Q: The target is a DUF306 domain-containing protein from Trypanosomatidae: MEMKSLIGKYRVLSVNGRPAPAGVTVEFKPGENSGTIQMHAKVANFMNGQLKLGNRKLSGTLVSTMMLGSDDLMNIENALSQGFMDGMAYTVHDGGKLTLKSNTHTIKLVPA

The starting antibody Fv, numbered sequentially along each chain, is: VH: EVTLKESGPALVKPTQTLTLTCTFSGFSLTDDEEYIGWIRQPPGKALEWLANIYGDDEKYYNPSLKNRLTISKDTSKNQVVLTMTNMDPVDTATYYCARSDGWGFDVWGQGTMVTVSS VL: DIQMTQSPSSLSASVGDRVTITCLASEDIFRQLAWYQQKPGKAPKLLIYAASNLQSGVPSRFSGSGSGTDYTLTISSLQPEDFATYYCQQTSDDPLTFGGGTKVEIK

Computed backbone of the complex, before any changes:
Amino acid sequence: MEMKSLIGKYRVLSVNGRPAPAGVTVEFKPGENSGTIQMHAKVANFMNGQLKLGNRKLSGTLVSTMMLGSDDLMNIENALSQGFMDGMAYTVHDGGKLTLKSNTHTIKLVPA
Amino acid sequence: EVTLKESGPALVKPTQTLTLTCTFSGFSLTDDEEYIGWIRQPPGKALEWLANIYGDDEKYYNPSLKNRLTISKDTSKNQVVLTMTNMDPVDTATYYCARSDGWGFDVWGQGTMVTVSS
Amino acid sequence: DIQMTQSPSSLSASVGDRVTITCLASEDIFRQLAWYQQKPGKAPKLLIYAASNLQSGVPSRFSGSGSGTDYTLTISSLQPEDFATYYCQQTSDDPLTFGGGTKVEIK
Repeated sequence: MEMKSLIGKYRVLSVNGRPAPAGVTVEFKPGENSGTIQMHAKVANFMNGQLKLGNRKLSGTLVSTMMLGSDDLMNIENALSQGFMDGMAYTVHDGGKLTLKSNTHTIKLVPA
Repeated sequence: EVTLKESGPALVKPTQTLTLTCTFSGFSLTDDEEYIGWIRQPPGKALEWLANIYGDDEKYYNPSLKNRLTISKDTSKNQVVLTMTNMDPVDTATYYCARSDGWGFDVWGQGTMVTVSS
Repeated sequence: DIQMTQSPSSLSASVGDRVTITCLASEDIFRQLAWYQQKPGKAPKLLIYAASNLQSGVPSRFSGSGSGTDYTLTISSLQPEDFATYYCQQTSDDPLTFGGGTKVEIK
């Protein structure tokens, strides 16, 4: 059930209340195995990973390309990479809005 | 200040249904960021997770007990209720309710001892 | 199900000792591990969440470490109030599962 509400493409609105640059997106698709979700993000780099879905968290390691971007973009990449590696709690709101929350970052997303 | 308190019978006969109530205050169970869970501990043994309920009414159960457990809430009363059917002496334990944000149970009730015997 | 194997099951130590308790998960839990302290007749108390984060109000002599499947709770200098049973718990997947416990006793 939770996987169906997560599936889709999102625009990153903010990280810790700071507005994200235009064009930052995250997409979730069904994963290769039961209980997994495929993630693709476009930040400065393209970032991809298979994430385990459990206890209302998404967990896994991302693989990304090796481009340098602005400080804002690199901060978003770190928030995504570290957050999923340690576990990213998710909350799906009305209208398909999404909040991702790690130990250190809160990321707000809206449908793209 | 967040508090939780378990209430229910101290003694249940085999095959009967146990109903436990967790009454909480100091927070609202109206969102899907936090949940109330039930954990039990047989005398001298380890902790065992039973069930969780979120503010959006999504429920999760220990699969080994899934057909025996029902969890529900009444947000107007700040209560979560656990029902466990077909009780057996091996279910004798202290039953706790606790709050979590998904990273650990950070507030616990004092627990209620439930003995199952003839 | 993710099985948590905790060791040792008990240990004896003196005040001032450094105590190390280990917890092994049957699969990667992504540092999503909590540690609890429980004294007789009392509810468990959260000490550490997310493997290494100290819960508010917990003394700094408690620390957690580890990643993947291997996790450790360390008490750097054991105090009289630390004699208790300690439990790890994975918070990564349902069903949530606890370790078997480690009883820390006075030598």

A: All structures and binding effects here are inferred by computation, not observed.

Q: What does D to S at position 93 of the light chain do?

A: The mutant is predicted to bind far worse, so the starting design remains the incumbent, the best so far. Light D93 lies against target K52 and forms a salt bridge with it, which neutral serine cannot do. That pairing may matter in this design, but the mutant cannot be placed reliably on the target.

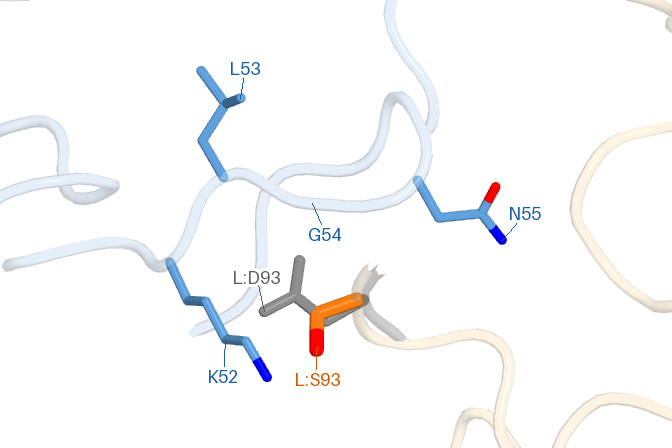
Light D to S at position 93, overlaid on the incumbent's pose near target K52, with the old side chain gray, the new one orange and target residues blue. In every panel, a dashed line is a polar contact in that particular model; some don't hold up in repeat predictions, and the text doesn't count them.

Q: And G to L at heavy position 102?

A: This one is predicted to bind better and becomes the incumbent. Leucine keeps glycine's backbone hydrogen bonds to target N55 and K57 and adds a side chain that rests on target R56. Covering the hydrocarbon stretch of that arginine plausibly helps. Elsewhere, heavy Y54 gains a hydrogen bond to target N55, while contacts fade between heavy D32 and target T91, light S92 and target K52, and light L96 and target N55.

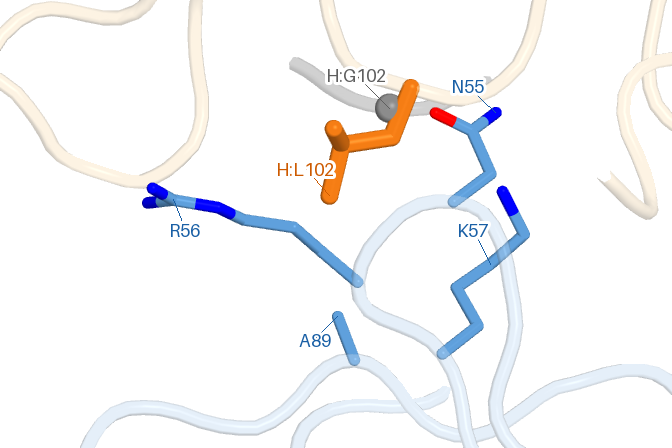
Heavy G to L at position 102, beside target N55, R56 and K57.

Q: What about Y to F at heavy position 54, with light R to K at position 31, T to L at 91 and S to R at 92?

A: Predicted binding is better, and all four carry forward. Light R92 lies along target K52 and hydrogen-bonds to the backbone of target L53, where serine only grazed the surface. Light L91 preserves the backbone bonds to target N55 and K57. Heavy F54 stays against target R56 but loses the bond to N55, and light K31 gives up the salt bridge to target D86.

Light E27 and D93 also lose their salt bridges to target K52, while heavy D32 and light L96 recover their packing. Those bridges thus seem dispensable here, though no single mutation can take the credit.

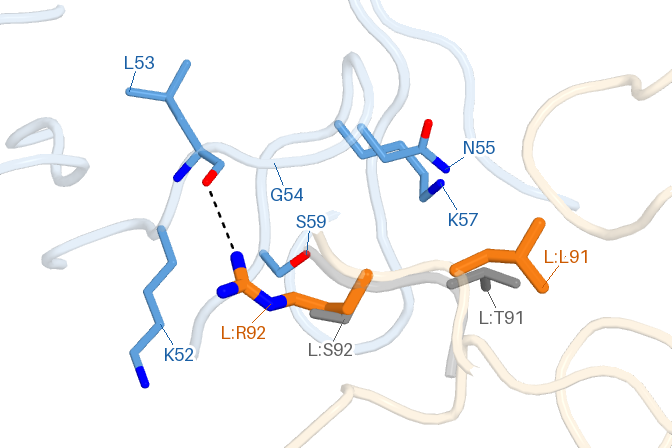
Light S to R at position 92 and T to L at 91, with target K52, L53, N55 and K57.

Q: Next, light F to Y at position 30 and P to D at 95?

A: The pair is predicted to bind better, making a new incumbent. The ring at light 30 still covers target S59 and G60 but trades K52 for M85. Light E27 regains its salt bridge to target K52, and light D94 gains a hydrogen bond to the backbone of target N55. Neither residue at light 95 makes lasting contact, although replacing proline could let the loop adjust. The two contributions cannot be separated.

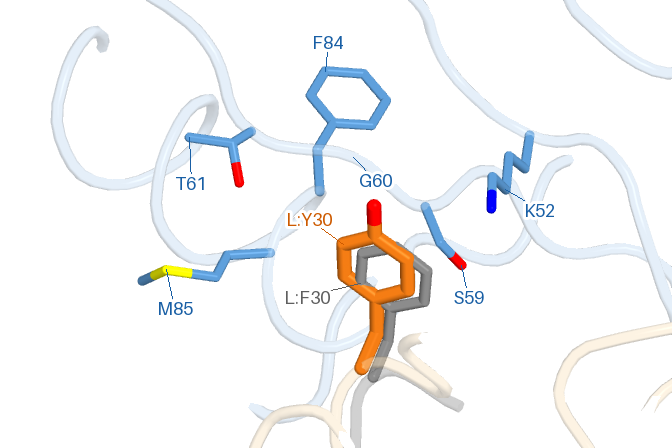
Light F to Y at position 30, near target K52, S59, G60 and M85.

Q: Suppose heavy F to Y at position 54 and L to G at 102 join light Q to F at 32 and D to P at 95?

A: Binding is predicted to be far worse, and the incumbent stays. Three mutations restore starting residues, with glycine removing the side chain that meets target R56. The fourth replaces light Q32, which hydrogen-bonds to target K57 and S59, with a ring unable to do so. Either loss could hurt, but no dependable pose emerges.

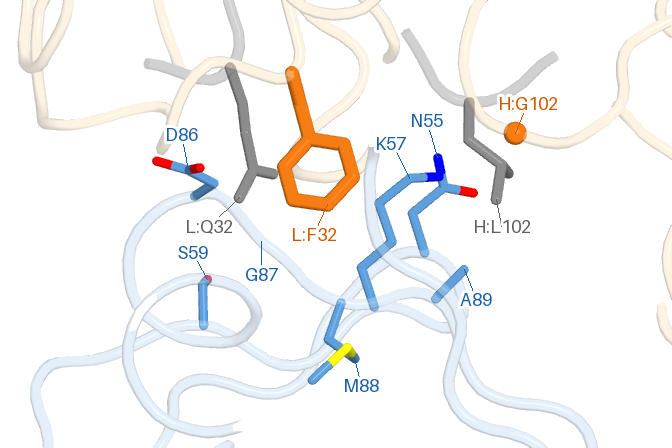
Light Q to F at position 32 and heavy L to G at 102, with target N55, K57 and S59.

Q: How about R to S at light position 92 alone?

A: It is predicted to bind worse, so arginine stays. Serine hydrogen-bonds to target K52, whereas arginine packs against it. Despite the like charges, the longer side chain's contact appears to be worth more.

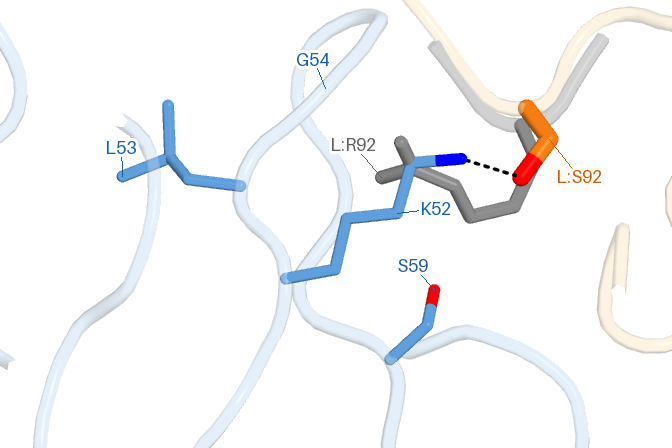
Light R to S at position 92, next to target K52 and L53.

Q: What follows from heavy D to P at position 32, E to R at 58 and W to F at 103, plus light Y to F at 30?

A: This mutant is predicted to bind far worse and is dropped. Its placement is uncertain, leaving only the old contacts as clues. Heavy E58 forms a salt bridge with target R56, which arginine could turn into repulsion. A smaller ring at heavy 103 may also cover target K57 and G87 less well.

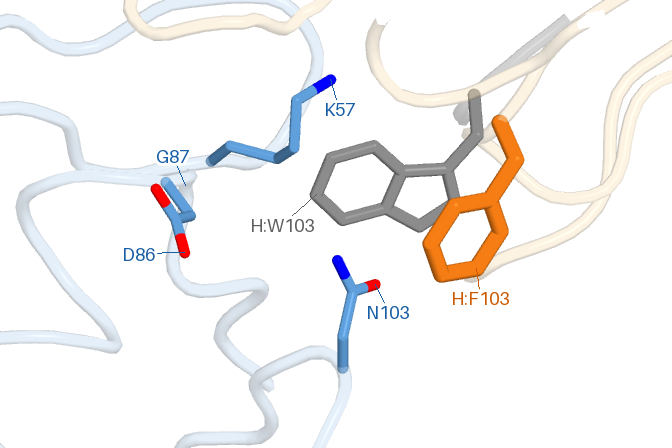
Heavy W to F at position 103, overlaid on the incumbent's pose near target K57 and G87.

Q: And light L to H at position 91 with L to K at 96?

A: Far worse binding is predicted, so both leucines remain. Light L91 bonds through its backbone to target N55 and K57, and light L96 leans on N55. Polar or positive replacements may sit poorly so near that lysine, but there is no trustworthy pose to confirm it.

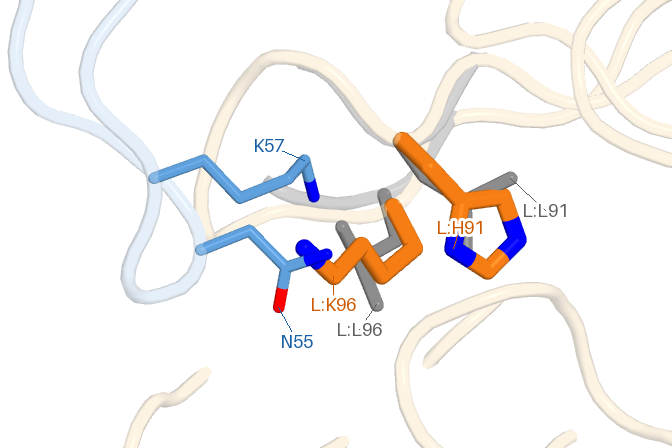
Light L to H at position 91 and L to K at 96, overlaid on the incumbent's pose by target N55 and K57.

Q: What does R to L at light position 92 give?

A: A mutant predicted to bind far worse, which is set aside. Leucine still packs against target K52, but light Q32 loses its hydrogen bond to target S59, and light L96 its contact with target N55. Taken with the serine result, this suggests the position benefits from both length and a polar end.

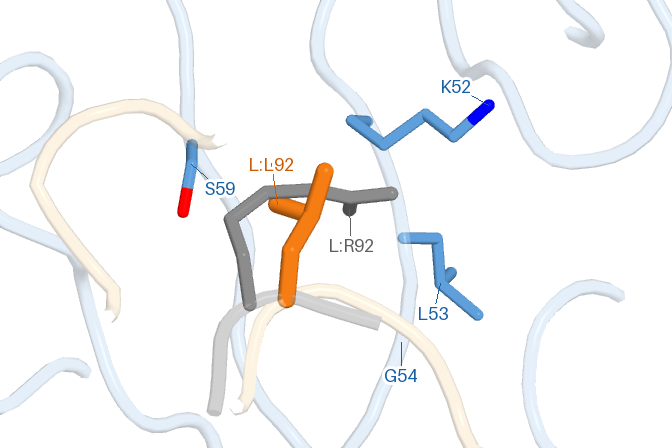
Light R to L at position 92, with target K52 and S59.

Q: Now heavy D to N at position 32, D to W at 56 and E to S at 58, with light D to L at 93?

A: The prediction is far worse binding, and none is kept. Heavy D32 and light D93 only brush the target in the incumbent, but heavy D56 and E58 form salt bridges with target R56. Removing those charges is a likely cause, though the mutant has no reliable pose and no mutation is isolated.

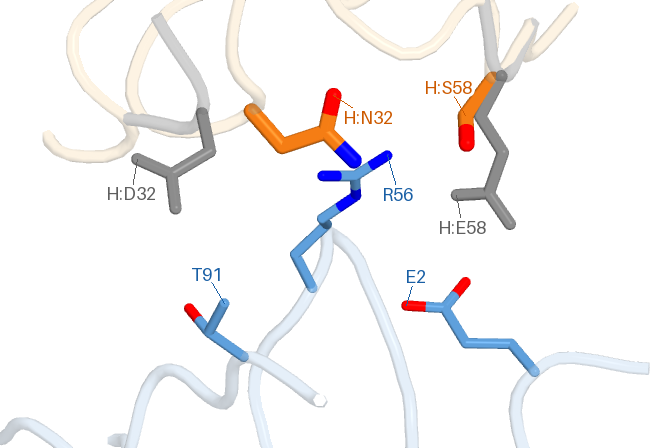
Heavy D to N at position 32 and E to S at 58, overlaid on the incumbent's pose near target E2, R56 and T91.

Q: What about heavy E to T at position 33, Y to D at 35 and Y to L at 60, with light D to I at 94?

A: Together they are predicted to bind far worse, leaving the incumbent in place. Heavy 33 loses its salt bridge to target K101, and light 94 its hydrogen bond to the backbone of target N55. Heavy D35 makes no consistent contact, and heavy L60 merely skims target N55. The lost polar contacts may outweigh new packing between heavy E58 and target R56.

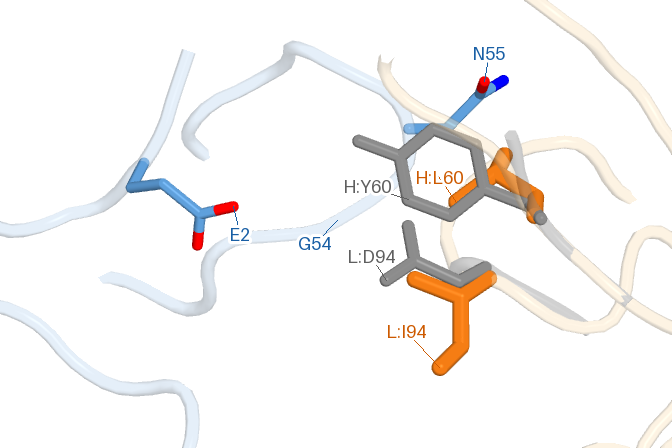
Light D to I at position 94 and heavy Y to L at 60, beside target E2, G54 and N55.

Q: How does Y to V at light position 30 fare?

A: It is predicted to bind far worse, so tyrosine stays. The ring spreads over target S59, G60 and M85, a patch that short, branched valine scarcely reaches. Light R92 also ends up with its positive charge near target K52. Lost coverage is the simplest reading, perhaps compounded by repulsion.

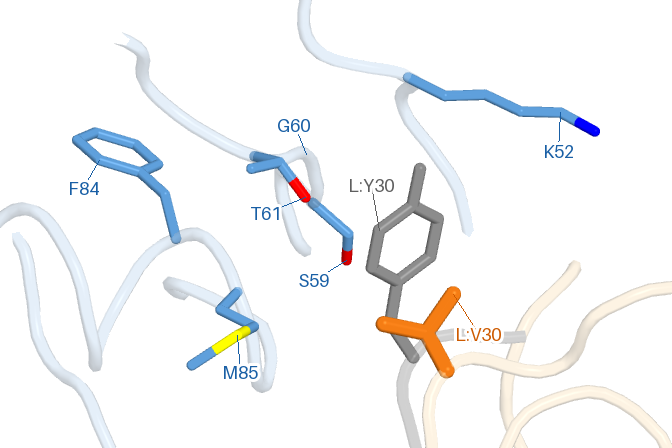
Light Y to V at position 30, facing target S59, G60 and M85.

Q: And, all in the heavy chain, F to Y at position 54, S to L at 100, L to G at 102 and W to K at 103?

A: Modelled binding is far worse, and the incumbent holds. The new contacts cannot be assigned with confidence. Heavy S100 has no stable contact to lose, but glycine removes packing against target R56, and lysine puts a positive charge where tryptophan meets target K57. Both could contribute.

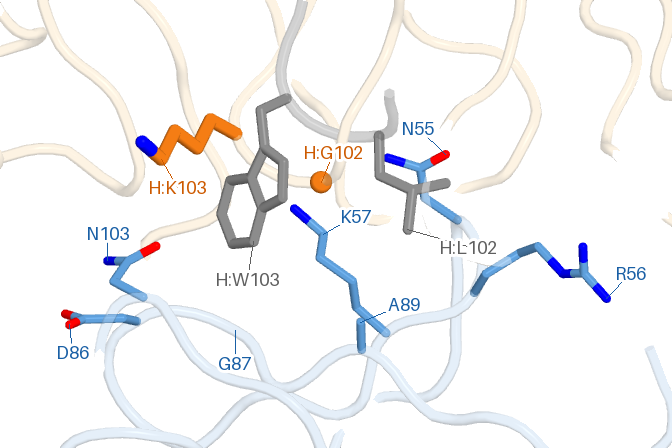
Heavy L to G at position 102 and W to K at 103, with target R56, K57 and G87.

Q: What if F to Y at heavy position 54 comes alone?

A: That mutant is predicted to bind worse, so phenylalanine is retained. Both rings rest on target R56, and tyrosine adds a hydrogen bond to target N55, so the contacts do not explain the decline. Possibly the bond fails to repay the cost of stripping water from the hydroxyl.

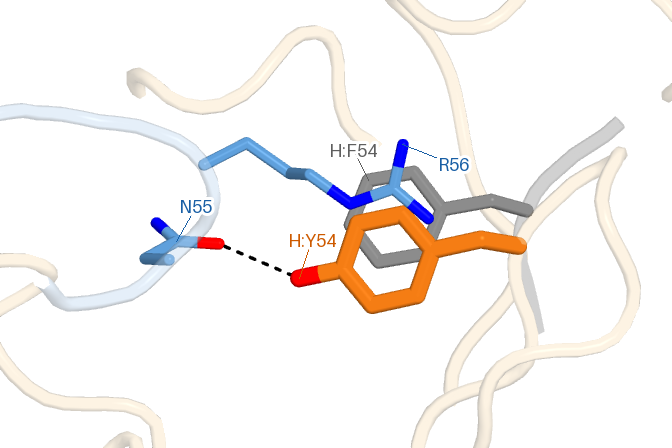
Heavy F to Y at position 54, beside target N55 and R56.

Q: And W to Y at heavy position 103?

A: Worse binding is predicted, and tryptophan stays. Tyrosine keeps the contact with target K57 but swaps packing against target G87 for a hydrogen bond to its backbone, while heavy E33 gains packing with target K101. The broader tryptophan ring seems to suit this surface more.

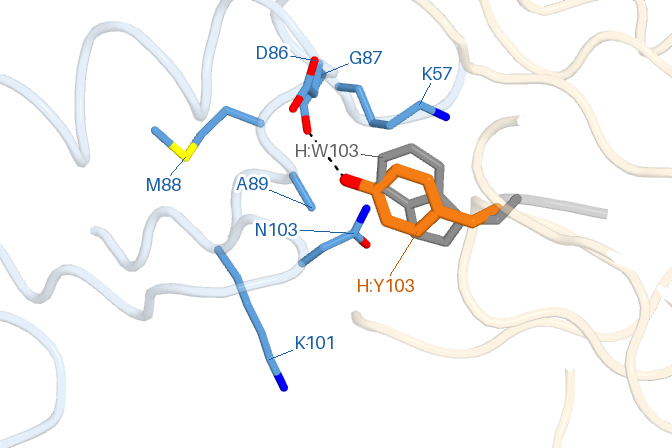
Heavy W to Y at position 103, near target K57, G87 and K101.

Q: What of heavy E to D at position 33, Y to L at 60 and L to A at 102, with light R to S at 92?

A: The combination is predicted to bind far worse and is not adopted. The shorter heavy D33 loses the salt bridge to target K101. Heavy A102 keeps its backbone bond to target K57 but lets go of N55 and R56, and heavy L60 hardly reaches target N55. Heavy W103 gains contact with target S102. Light S92 again exchanges packing for a hydrogen bond to target K52, already unfavorable alone, and the other shortened side chains probably add to the cost.

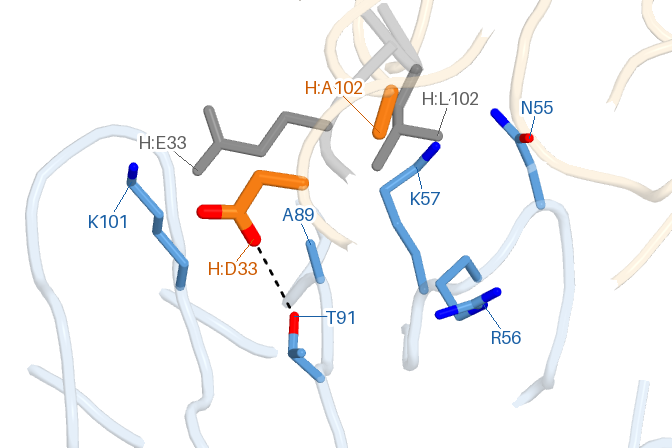
Heavy L to A at position 102 and E to D at 33, with target N55, R56, K57 and K101.

Q: Which design comes out best overall?

A: The incumbent carrying heavy F54 and L102 with light Y30, K31, L91, R92 and D95. It is predicted to bind far better than the start, and its interface is modelled with confidence.

Its sequence is: VH: EVTLKESGPALVKPTQTLTLTCTFSGFSLTDDEEYIGWIRQPPGKALEWLANIFGDDEKYYNPSLKNRLTISKDTSKNQVVLTMTNMDPVDTATYYCARSDLWGFDVWGQGTMVTVSS VL: DIQMTQSPSSLSASVGDRVTITCLASEDIYKQLAWYQQKPGKAPKLLIYAASNLQSGVPSRFSGSGSGTDYTLTISSLQPEDFATYYCQQLRDDDLTFGGGTKVEIK

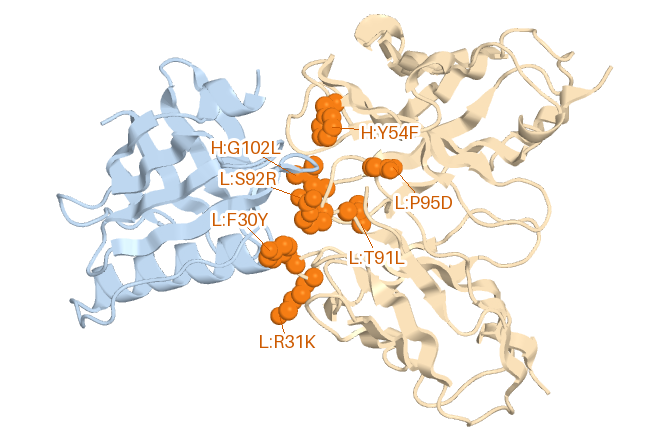
The final complex, with the target pale blue, the binder pale orange and side chains that differ from the start as orange spheres.

Q: So what does this target want from a binder?

A: The predictions favor a close fit around target N55, R56 and K57. Target R56 takes acids at heavy 56 and 58, with phenylalanine at heavy 54 and leucine at heavy 102 packed against it. The backbones of heavy 102 and light 91 bond to target N55 and K57, supported by light Q32, D94 and L96.

Around that core, they favor broad aromatics: tryptophan at heavy 103 over target K57 and G87, and tyrosine at light 30 over target S59, G60 and M85. Glutamates at heavy 33 and light 27 pair with target K101 and K52 respectively, and long, polar arginine suits light 92.

They argue against shrinking the packing side chains or trading them for an extra hydroxyl bond. Less certainly, since the evidence comes from combined mutations, they also discourage removing the acids around target R56 or adding positive charge near target K57.